Researcher: The target is a glyoxalase/fosfomycin resistance/dioxygenase domain-containing protein.

Target sequence: MDVLFITSVAAVVADPPLSRALFIDALGLPLEGEGDGYYSSGNVPGSRHFGLWPLSEAAQACFGTAEWPADRVVPQASIEFEVASPEAVAAAGDELSGAGFALVHAARTEPWGQTVARLLTADGLIVGISYAPVLHDVPEDRSSG

Starting minibinder: GSIEDLPDFLKQKEIDSSEDIDEVQETAKEYLEDFKDDKDKLKELYDELQKYVQKELKEMKDYSLIFKLMRKVMKIFRLIEYYMQ

In silico complex, binder last:
């Protein structure tokens, strides 16, 4: 596969209020969100996108379940790597499987247009291969938000 | 406004601010609550929201608004999928 850039970095968080106290109140990061949901920003210097991802929402994205499976390592972070097309995500998933890495899910396109395949490392990282159209077909004057 | 006007609302709704995204989400949630037992209406909501979101994301210039729209609509699509099961 040909990795173009890092799409997103997220802390996976089991205690959303405590995580907001650290990342927003103490560190002063400009993360936006509601309640105990996903908080994120494109305005944290050093990355295209940074987020606080509730563990329950990560479970839904990875497995379609309300809770993280008890027999899987609990993830601490998620890193997404960008590729050039939806077909490149699927090809990358096949390449990873052929190299002996188990996908959590194969390439799937979300209704907002992002295609993602994911795996879970033994060290507790969710690794995503992503095609996010908003990051490729940038209007000439689109700013880093 | 009438919940049955969701497709017309989306056709005319442009996103220029954070509050516009909140209005889209609130309108979609009201439609969902009214029609959560009607699989034809849920499919209509899904298809119309998908078209709208992909169109707006393609035209938007502010990444802060782009990421907010993606966050807010992800929750709506998950709820639609739950009720369509």
């Amino acid at each position: 596969m040909d990795v173009l850039f890092i799409t997103s970095v997220a802390a996976v968080v089991a205690d959303p209020p405590l995580s907001r106290a650290l990342f927003i109140d103490a560190l002063g990061l400009p993360l936006e969100g509601e309640g105990d949901g996903y908080y994120s920003s494109g305005n944290v210097p050093g990355s295209r996108h940074f987020g606080l991802w509730p563990l329950s929402e990560a479970a839904q994205a990875c497995f379609g379940t309300a809770e993280w499976p008890a027999d899987r390592v609990v993830p601490q972070a998620s890193i997404e790597f960008e590729v050039a097309s939806p077909e490149a995500v699927a090809a990358a998933g096949d390449e990873l499987s052929g190299a002996g890495f188990a996908l959590v899910h194969a390439a799937r396109t979300e209704p907002w247009g992002q295609t993602v395949a994911r795996l879970l490392t033994a060290d507790g990282l969710i690794v995503g291969i992503s095609y996010a159209p908003v990051l490729h077909d940038v209007p000439e004057d689109r700013s880093s938000g | 406004g009438s919940i049955e006007d969701l497709p017309d609302f989306l056709k005319q709704k442009e996103i220029d601010s954070s509050e516009d995204i909140d209005e889209v989400q609130e309108t979609a949630k009201e439609y969902l609550e009214d029609f959560k037992d009607d699989k034809d209406k849920l499919k209509e909501l899904y298809d119309e929201l998908q078209k709208y979101v992909q169109k707006e994301l393609k035209e938007m210039k502010d990444y802060s608004l782009i990421f907010k729209l993606m966050r807010k609509v992800m929750k709506i699509f998950r709820l639609i999928e739950y009720y369509m099961q």

Modeller: All the structures and binding outcomes here are predicted by computation, not measured.

Researcher: Is binding better after S64D in the binder, or not?

Modeller: Not. It's predicted to be far worse. The binder's S64, in helix 4, only grazes target E32 and G145, and with aspartate there is no reliable bound arrangement. A negative charge near E32 may be unwelcome in this setting. The starting design stays.

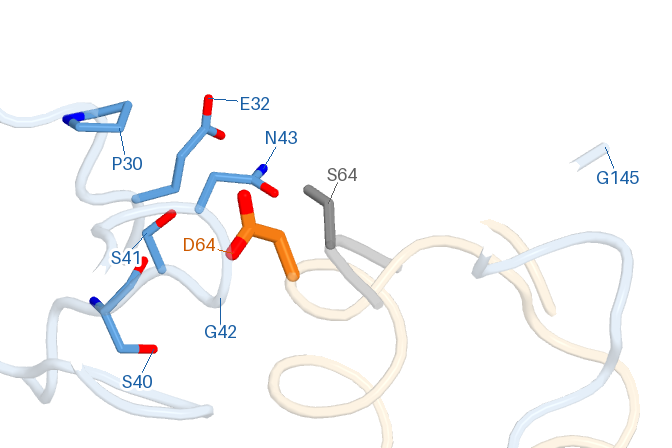
S64D near target E32, S40 and G42, with the old side chain gray, the new one orange and target residues blue. Throughout, dashed lines are the polar contacts of just the one model drawn; the discussion ignores those that don't recur across predictions.

Researcher: What is the expected affinity change for the mutant combining D22N, S64D and Y82N?

Modeller: A decrease. In helix 2, N22 replaces a like-charge encounter with target E34 by a hydrogen bond. D64 lies against target S41 and hydrogen-bonds to N43, while N82 only brushes target G64. However, the binder's L57 loses target V134 and its F67 loses G42. S64D is a suspect, given its result alone. None of these edits is kept.

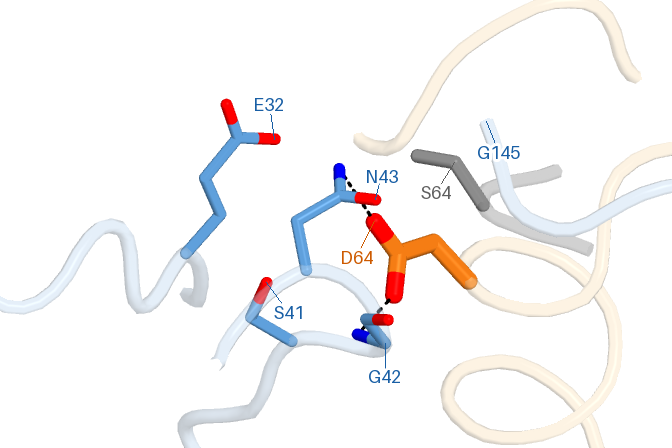
S64D beside target E32, S41, G42 and N43.

Researcher: Tell me whether D22N with K61R affects how the binder binds the target.

Modeller: It seems to: predicted binding improves. N22 makes no lasting contact, but removes the negative charge near target E34. R61, in the loop before helix 4, keeps lysine's salt bridge to target D141 and adds contact with P139, though it lies near the positive R142. Either charge relief or added packing could help. This becomes the best design so far.

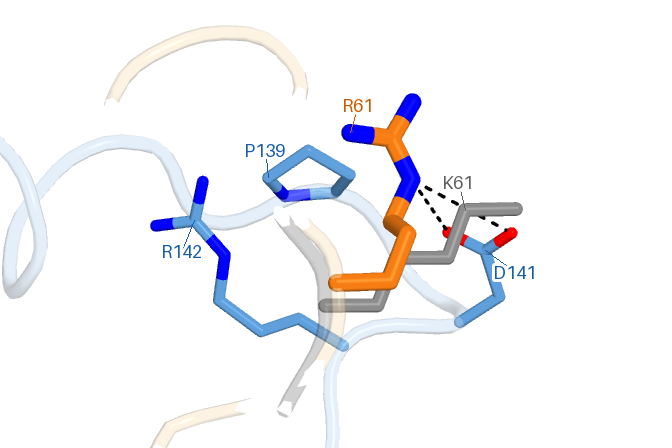
K61R with target P139, D141 and R142.

Researcher: I'm planning to introduce P7K, Y31F and M74Q. What happens to binding?

Modeller: Binding is predicted to decrease. Binder positions 7 and 31, in helices 1 and 2, stay clear of the target. In helix 4, Q74 touches target W112 as methionine does, but the binder shifts, losing hydrogen bonds to target S40 and the V134 backbone. A polar amide may suit tryptophan less well, though the other edits could disturb the fold. All are dropped.

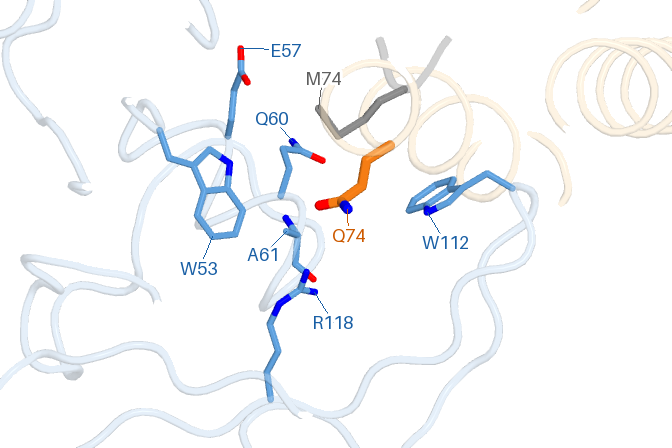
M74Q near target Q60, A61 and W112.

Researcher: Say what F67H does to the interaction with the target.

Modeller: It loosens the modelled interaction greatly. The binder's F67, in helix 4, rests against target G42 and H49, and with histidine no dependable complex emerges. The smaller, more polar ring may not replace that packing in these surroundings. F67 stays.

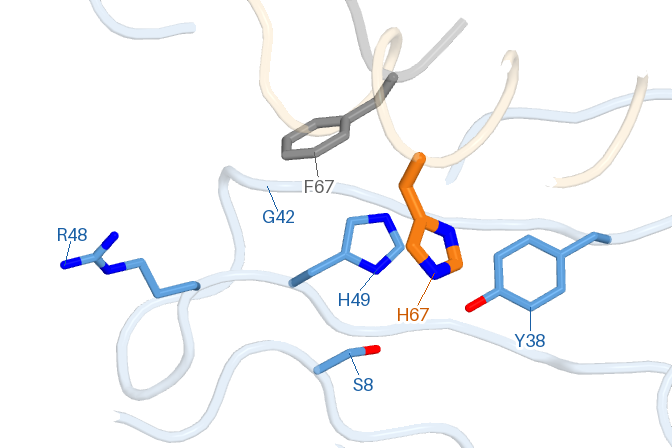
F67H among target S8, Y38, G42 and H49.

Researcher: What's the effect of L57Y, M60K and S64F on binding?

Modeller: Negative, and strongly so in the prediction. The binder's L57, in helix 3, lies against target W112 and V134, M60 in the next loop makes a backbone hydrogen bond to target R142, and S64 skims target E32 and S144. The mutant has no convincing placement. The new rings might crowd the interface, but no single edit can be blamed. None is kept.

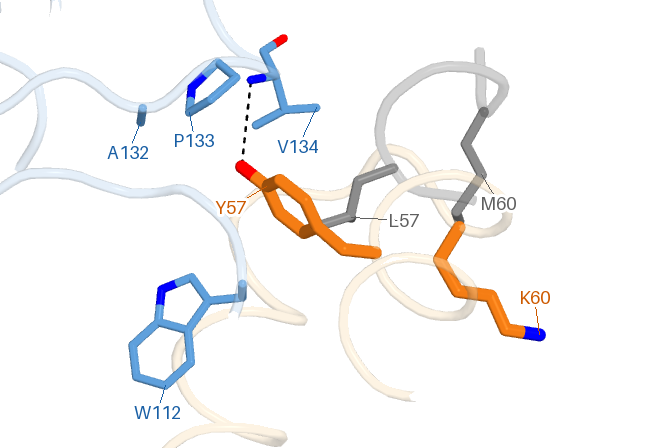
L57Y and M60K near target W112, P133 and V134.

Researcher: Is binding better after K75L, or not?

Modeller: Better, yes, as predicted binding goes. Lysine at this helix 4 position hardly reaches target G37 and E57, whereas leucine settles against E57 and Q60, probably using the carbon portions of those polar side chains. The binder also shifts: N22 gains a hydrogen bond to target E34, and Q50 one to the P111 backbone, while R71 loses its bond to target S40. This is now the best design so far.

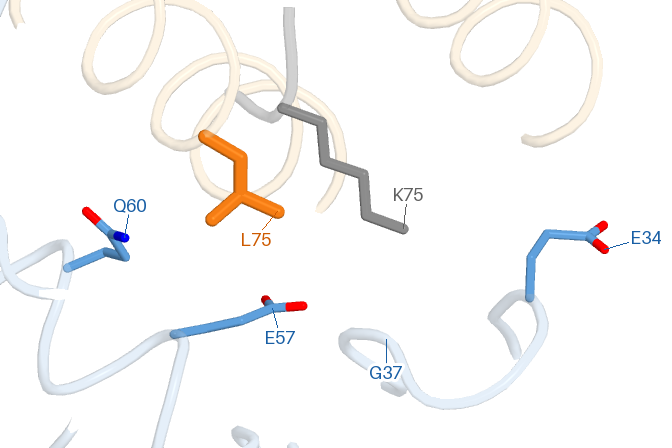
K75L beside target G37, E57 and Q60.

Researcher: What is the expected affinity change for the K68Y mutant?

Modeller: An increase. The binder's K68, in helix 4, hydrogen-bonds to the backbone of target E32. Tyrosine instead lies against target G33 and Y38, and glycine's exposed backbone plausibly suits a flat ring. The binder's S18 and S64 also gain hydrogen bonds, to target E32 and the G42 backbone respectively. K68Y is carried forward.

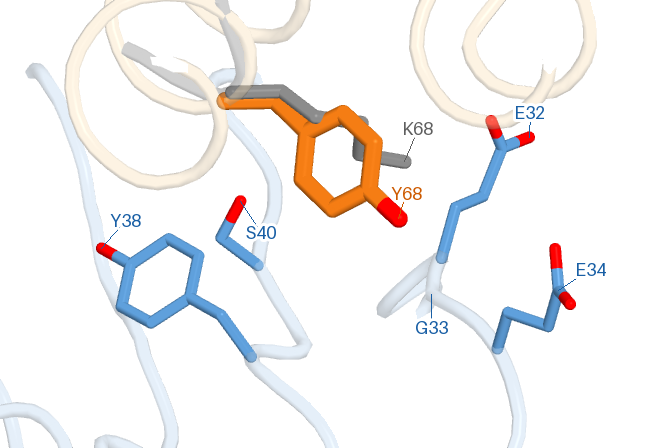
K68Y with target E32, G33 and Y38.

Researcher: Tell me whether M70S affects how the binder binds.

Modeller: It doesn't appear to, in the prediction. The binder's M70, in helix 4, touches target W112 and Q114, and serine retains only W112. Some neighbouring packing goes too, so the contacts don't explain the tolerance. M70 stays.

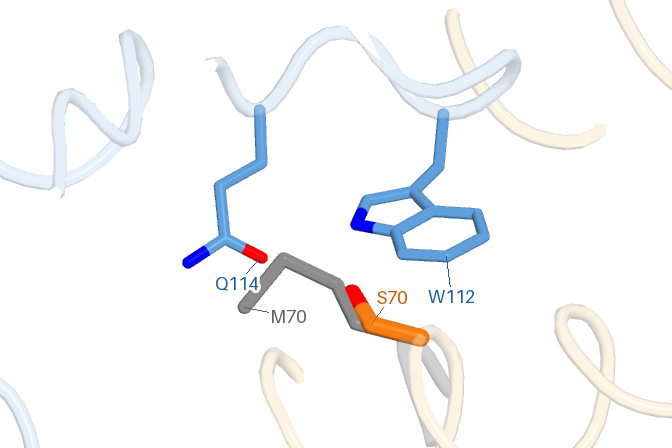
M70S beside target W112 and Q114.

Researcher: I'm planning to introduce F67T and Y68M. What happens to binding?

Modeller: Predicted binding decreases sharply. The binder's F67 spans target T7, S8, H49 and L135. Threonine keeps H49 and L135 and hydrogen-bonds to H49, but no longer reaches the strand residues. M68 gives up tyrosine's contact with target G33 and Y38 and only skims E32 and S40. Removing adjacent rings probably leaves this surface poorly covered. Both edits are discarded.

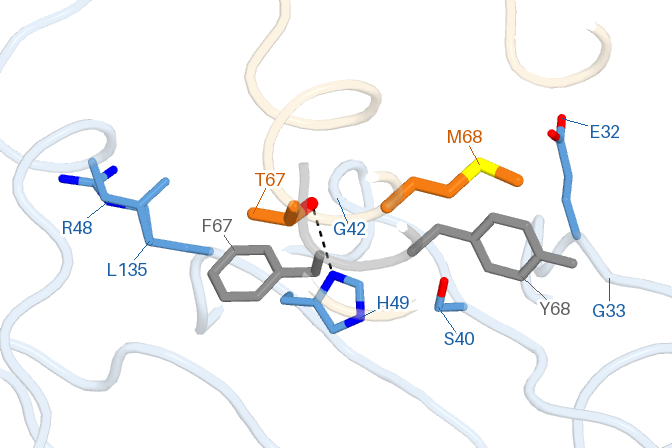
F67T and Y68M near target G33, S40, H49 and L135.

Researcher: Say what S18K, F67H and Y82N together do to the interaction.

Modeller: They tighten the predicted interaction. In helix 2, serine's hydrogen bond to target E32 gives way to a longer lysine that bonds to the E32 and S40 backbones and the S40 side chain. H67 keeps contact with target S8 and H49, gives up T7 and L135, and hydrogen-bonds to Y38. N82 just brushes target Q60 and G64. The binder's Y63 also gains target F5, T7 and H49.

F67H alone fares badly on an earlier background, so its effect seems to depend on its neighbours, or the other edits compensate. All three enter the best design so far.

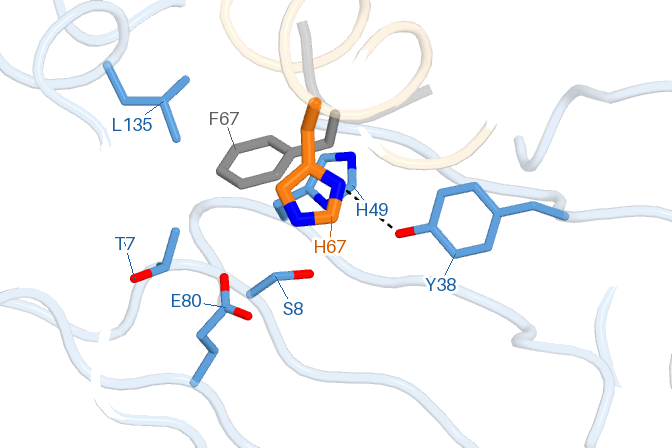
F67H among target S8, Y38 and H49.

Researcher: What's the effect of S64D on this background?

Modeller: Neutral, by prediction. The binder's S64 hydrogen-bonds to target H49 and the G42 backbone. Aspartate bonds to S40, H49 and the S41 backbone, while the binder's H67 loses target Y38. The earlier penalty is absent, perhaps because the changed surroundings, including K18, accommodate the charge. With no gain, S64 stays.

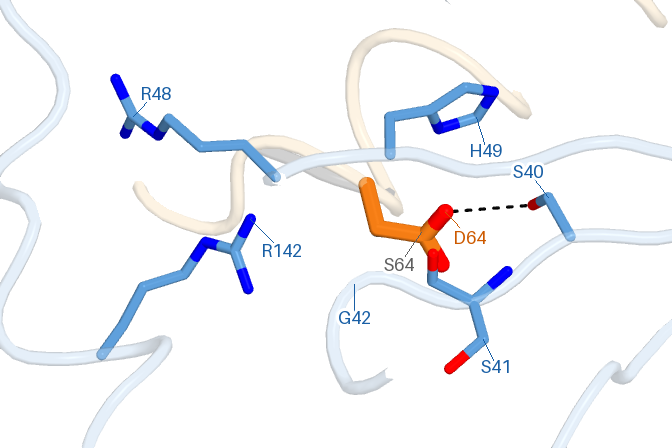
S64D with target S40, S41, G42 and H49.

Researcher: Is binding better after R78Y, or not?

Modeller: Not. It's expected to be worse. The binder's R78, in helix 4, forms a salt bridge with target E110 and hydrogen-bonds to the Q60 and A61 backbones. Tyrosine adds packing, including on W112, and hydrogen-bonds to R108 and E110. That apparently fails to make up for the lost charge pair and backbone bonds, so R78 stays.

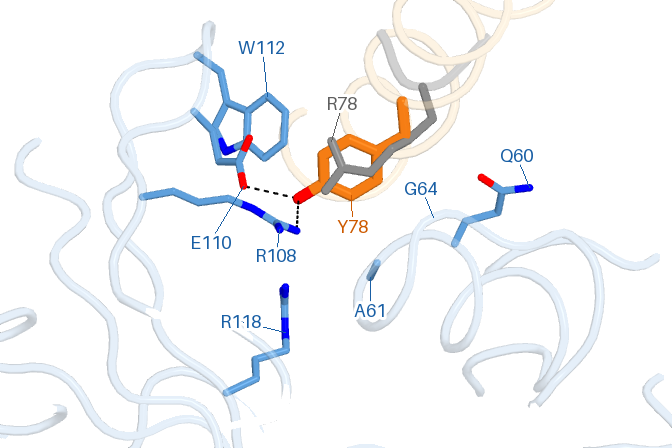
R78Y among target Q60, A61, R108 and E110.

Researcher: What is the expected affinity change for the Q50S mutant?

Modeller: None to speak of. In helix 3, serine touches target P111 and hydrogen-bonds to its backbone, just as glutamine does. The shorter side chain seems sufficient, but Q50 is retained.

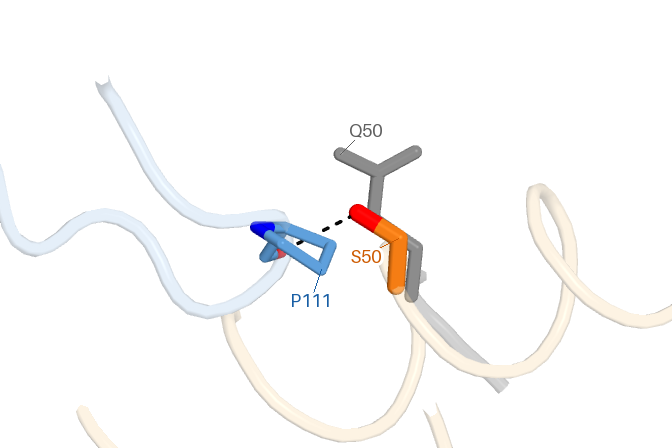
Q50S beside target P111.

Researcher: Tell me whether F9Y affects how the binder binds.

Modeller: It doesn't appear to change predicted binding. Neither ring at this helix 1 position has lasting contact with the target, so the added hydroxyl has no partner there. Some contacts around the binder's H67 rearrange without net benefit. F9 stays.

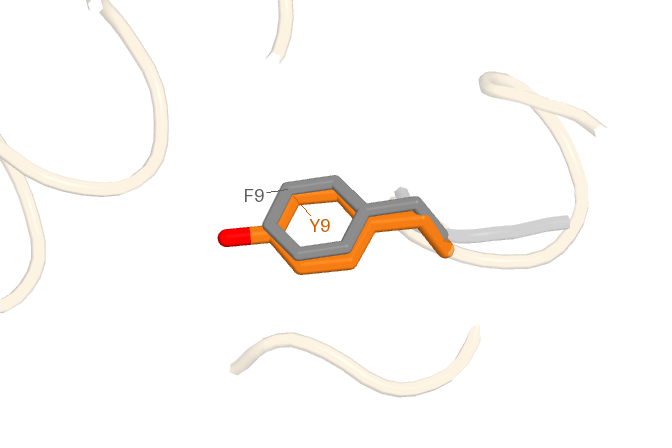
F9Y, with no target residue close enough to be drawn.

Researcher: I'm planning to introduce Q25M. What happens to binding?

Modeller: Predicted binding stays put. Neither glutamine nor methionine at this helix 2 position engages the target, so the greasier side chain has nothing on it to cover. The edit isn't kept.

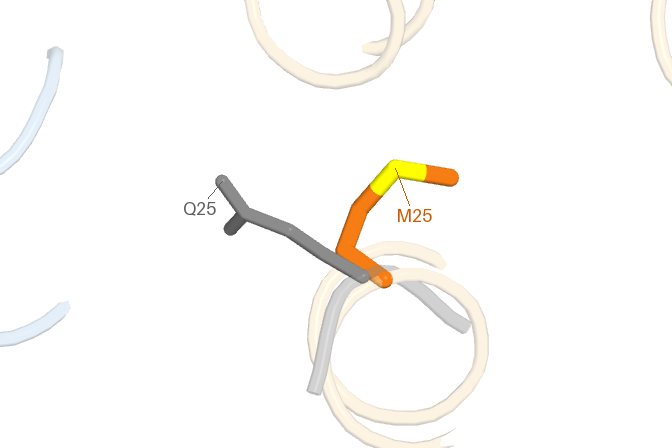
Q25M, with no target residue near enough to show.

Researcher: Say what M70I with L75Y does to the interaction.

Modeller: It loosens the modelled interaction greatly. The binder's M70 now reaches target W112, Q114, A132 and L135, while isoleucine touches only W112. Y75 contacts target E57 and Q60, as leucine does. The binder's V53 also loses W112, and its H67 loses Y38. Since M70S is tolerated on an earlier background, shorter reach alone is a doubtful explanation. Isoleucine's branching or tyrosine's bulk may fit poorly. Neither is kept.

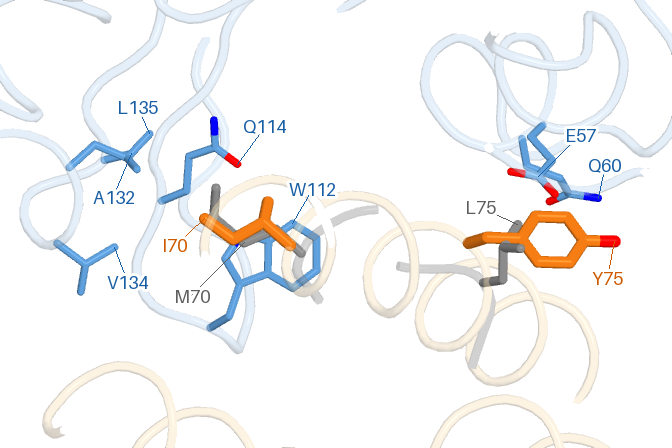
M70I and L75Y near target E57, Q60, W112, Q114 and L135.

Researcher: Which design is best overall, and what does this target want?

Modeller: The best carries S18K, D22N, K61R, F67H, K68Y, K75L and Y82N. It is predicted to bind far better than the start, with a confidently modelled interface.

Final sequence: GSIEDLPDFLKQKEIDSKEDINEVQETAKEYLEDFKDDKDKLKELYDELQKYVQKELKEMRDYSLIHYLMRKVMLIFRLIENYMQ

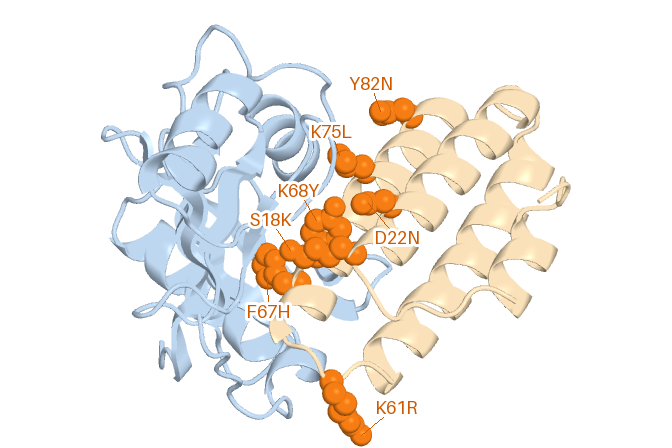
The whole final complex, with the target pale blue, the binder pale orange and side chains that differ from the start as orange spheres.

Modeller: The predictions favor a largely nonpolar face from helices 3 and 4 around target P111 and W112, supplied by binder Y46, V53, L57, M70, V73, M74 and F77. Binder Q50 and Q54 add hydrogen bonds to the P111 backbone, and serine also serves at 50.

Along helix 4, they favor tyrosine at 68 against target G33 and Y38, leucine at 75 against E57 and Q60, and arginine at 78 to pair with E110. Binder Y63 covers target F5, H49 and L135. Position 67 appears to want a ring, with histidine doing well only in the later combination. Near the target's acidic E32 and E34, the favored design has lysine at 18 and neutral asparagine at 22, though neither edit is tested alone. Binder R61 and N82 have no steady contact in the final complex.

The predictions argue against tyrosine at 78, and against the combinations that remove the rings at 67 and 68, put rings at 57 and 64, make 74 polar, or pair I70 with Y75. Aspartate at 64 is at best neutral, and the edits at 9 and 25 offer nothing. An edit's predicted effect can change with its neighbours, so each needs judging in the design that will carry it.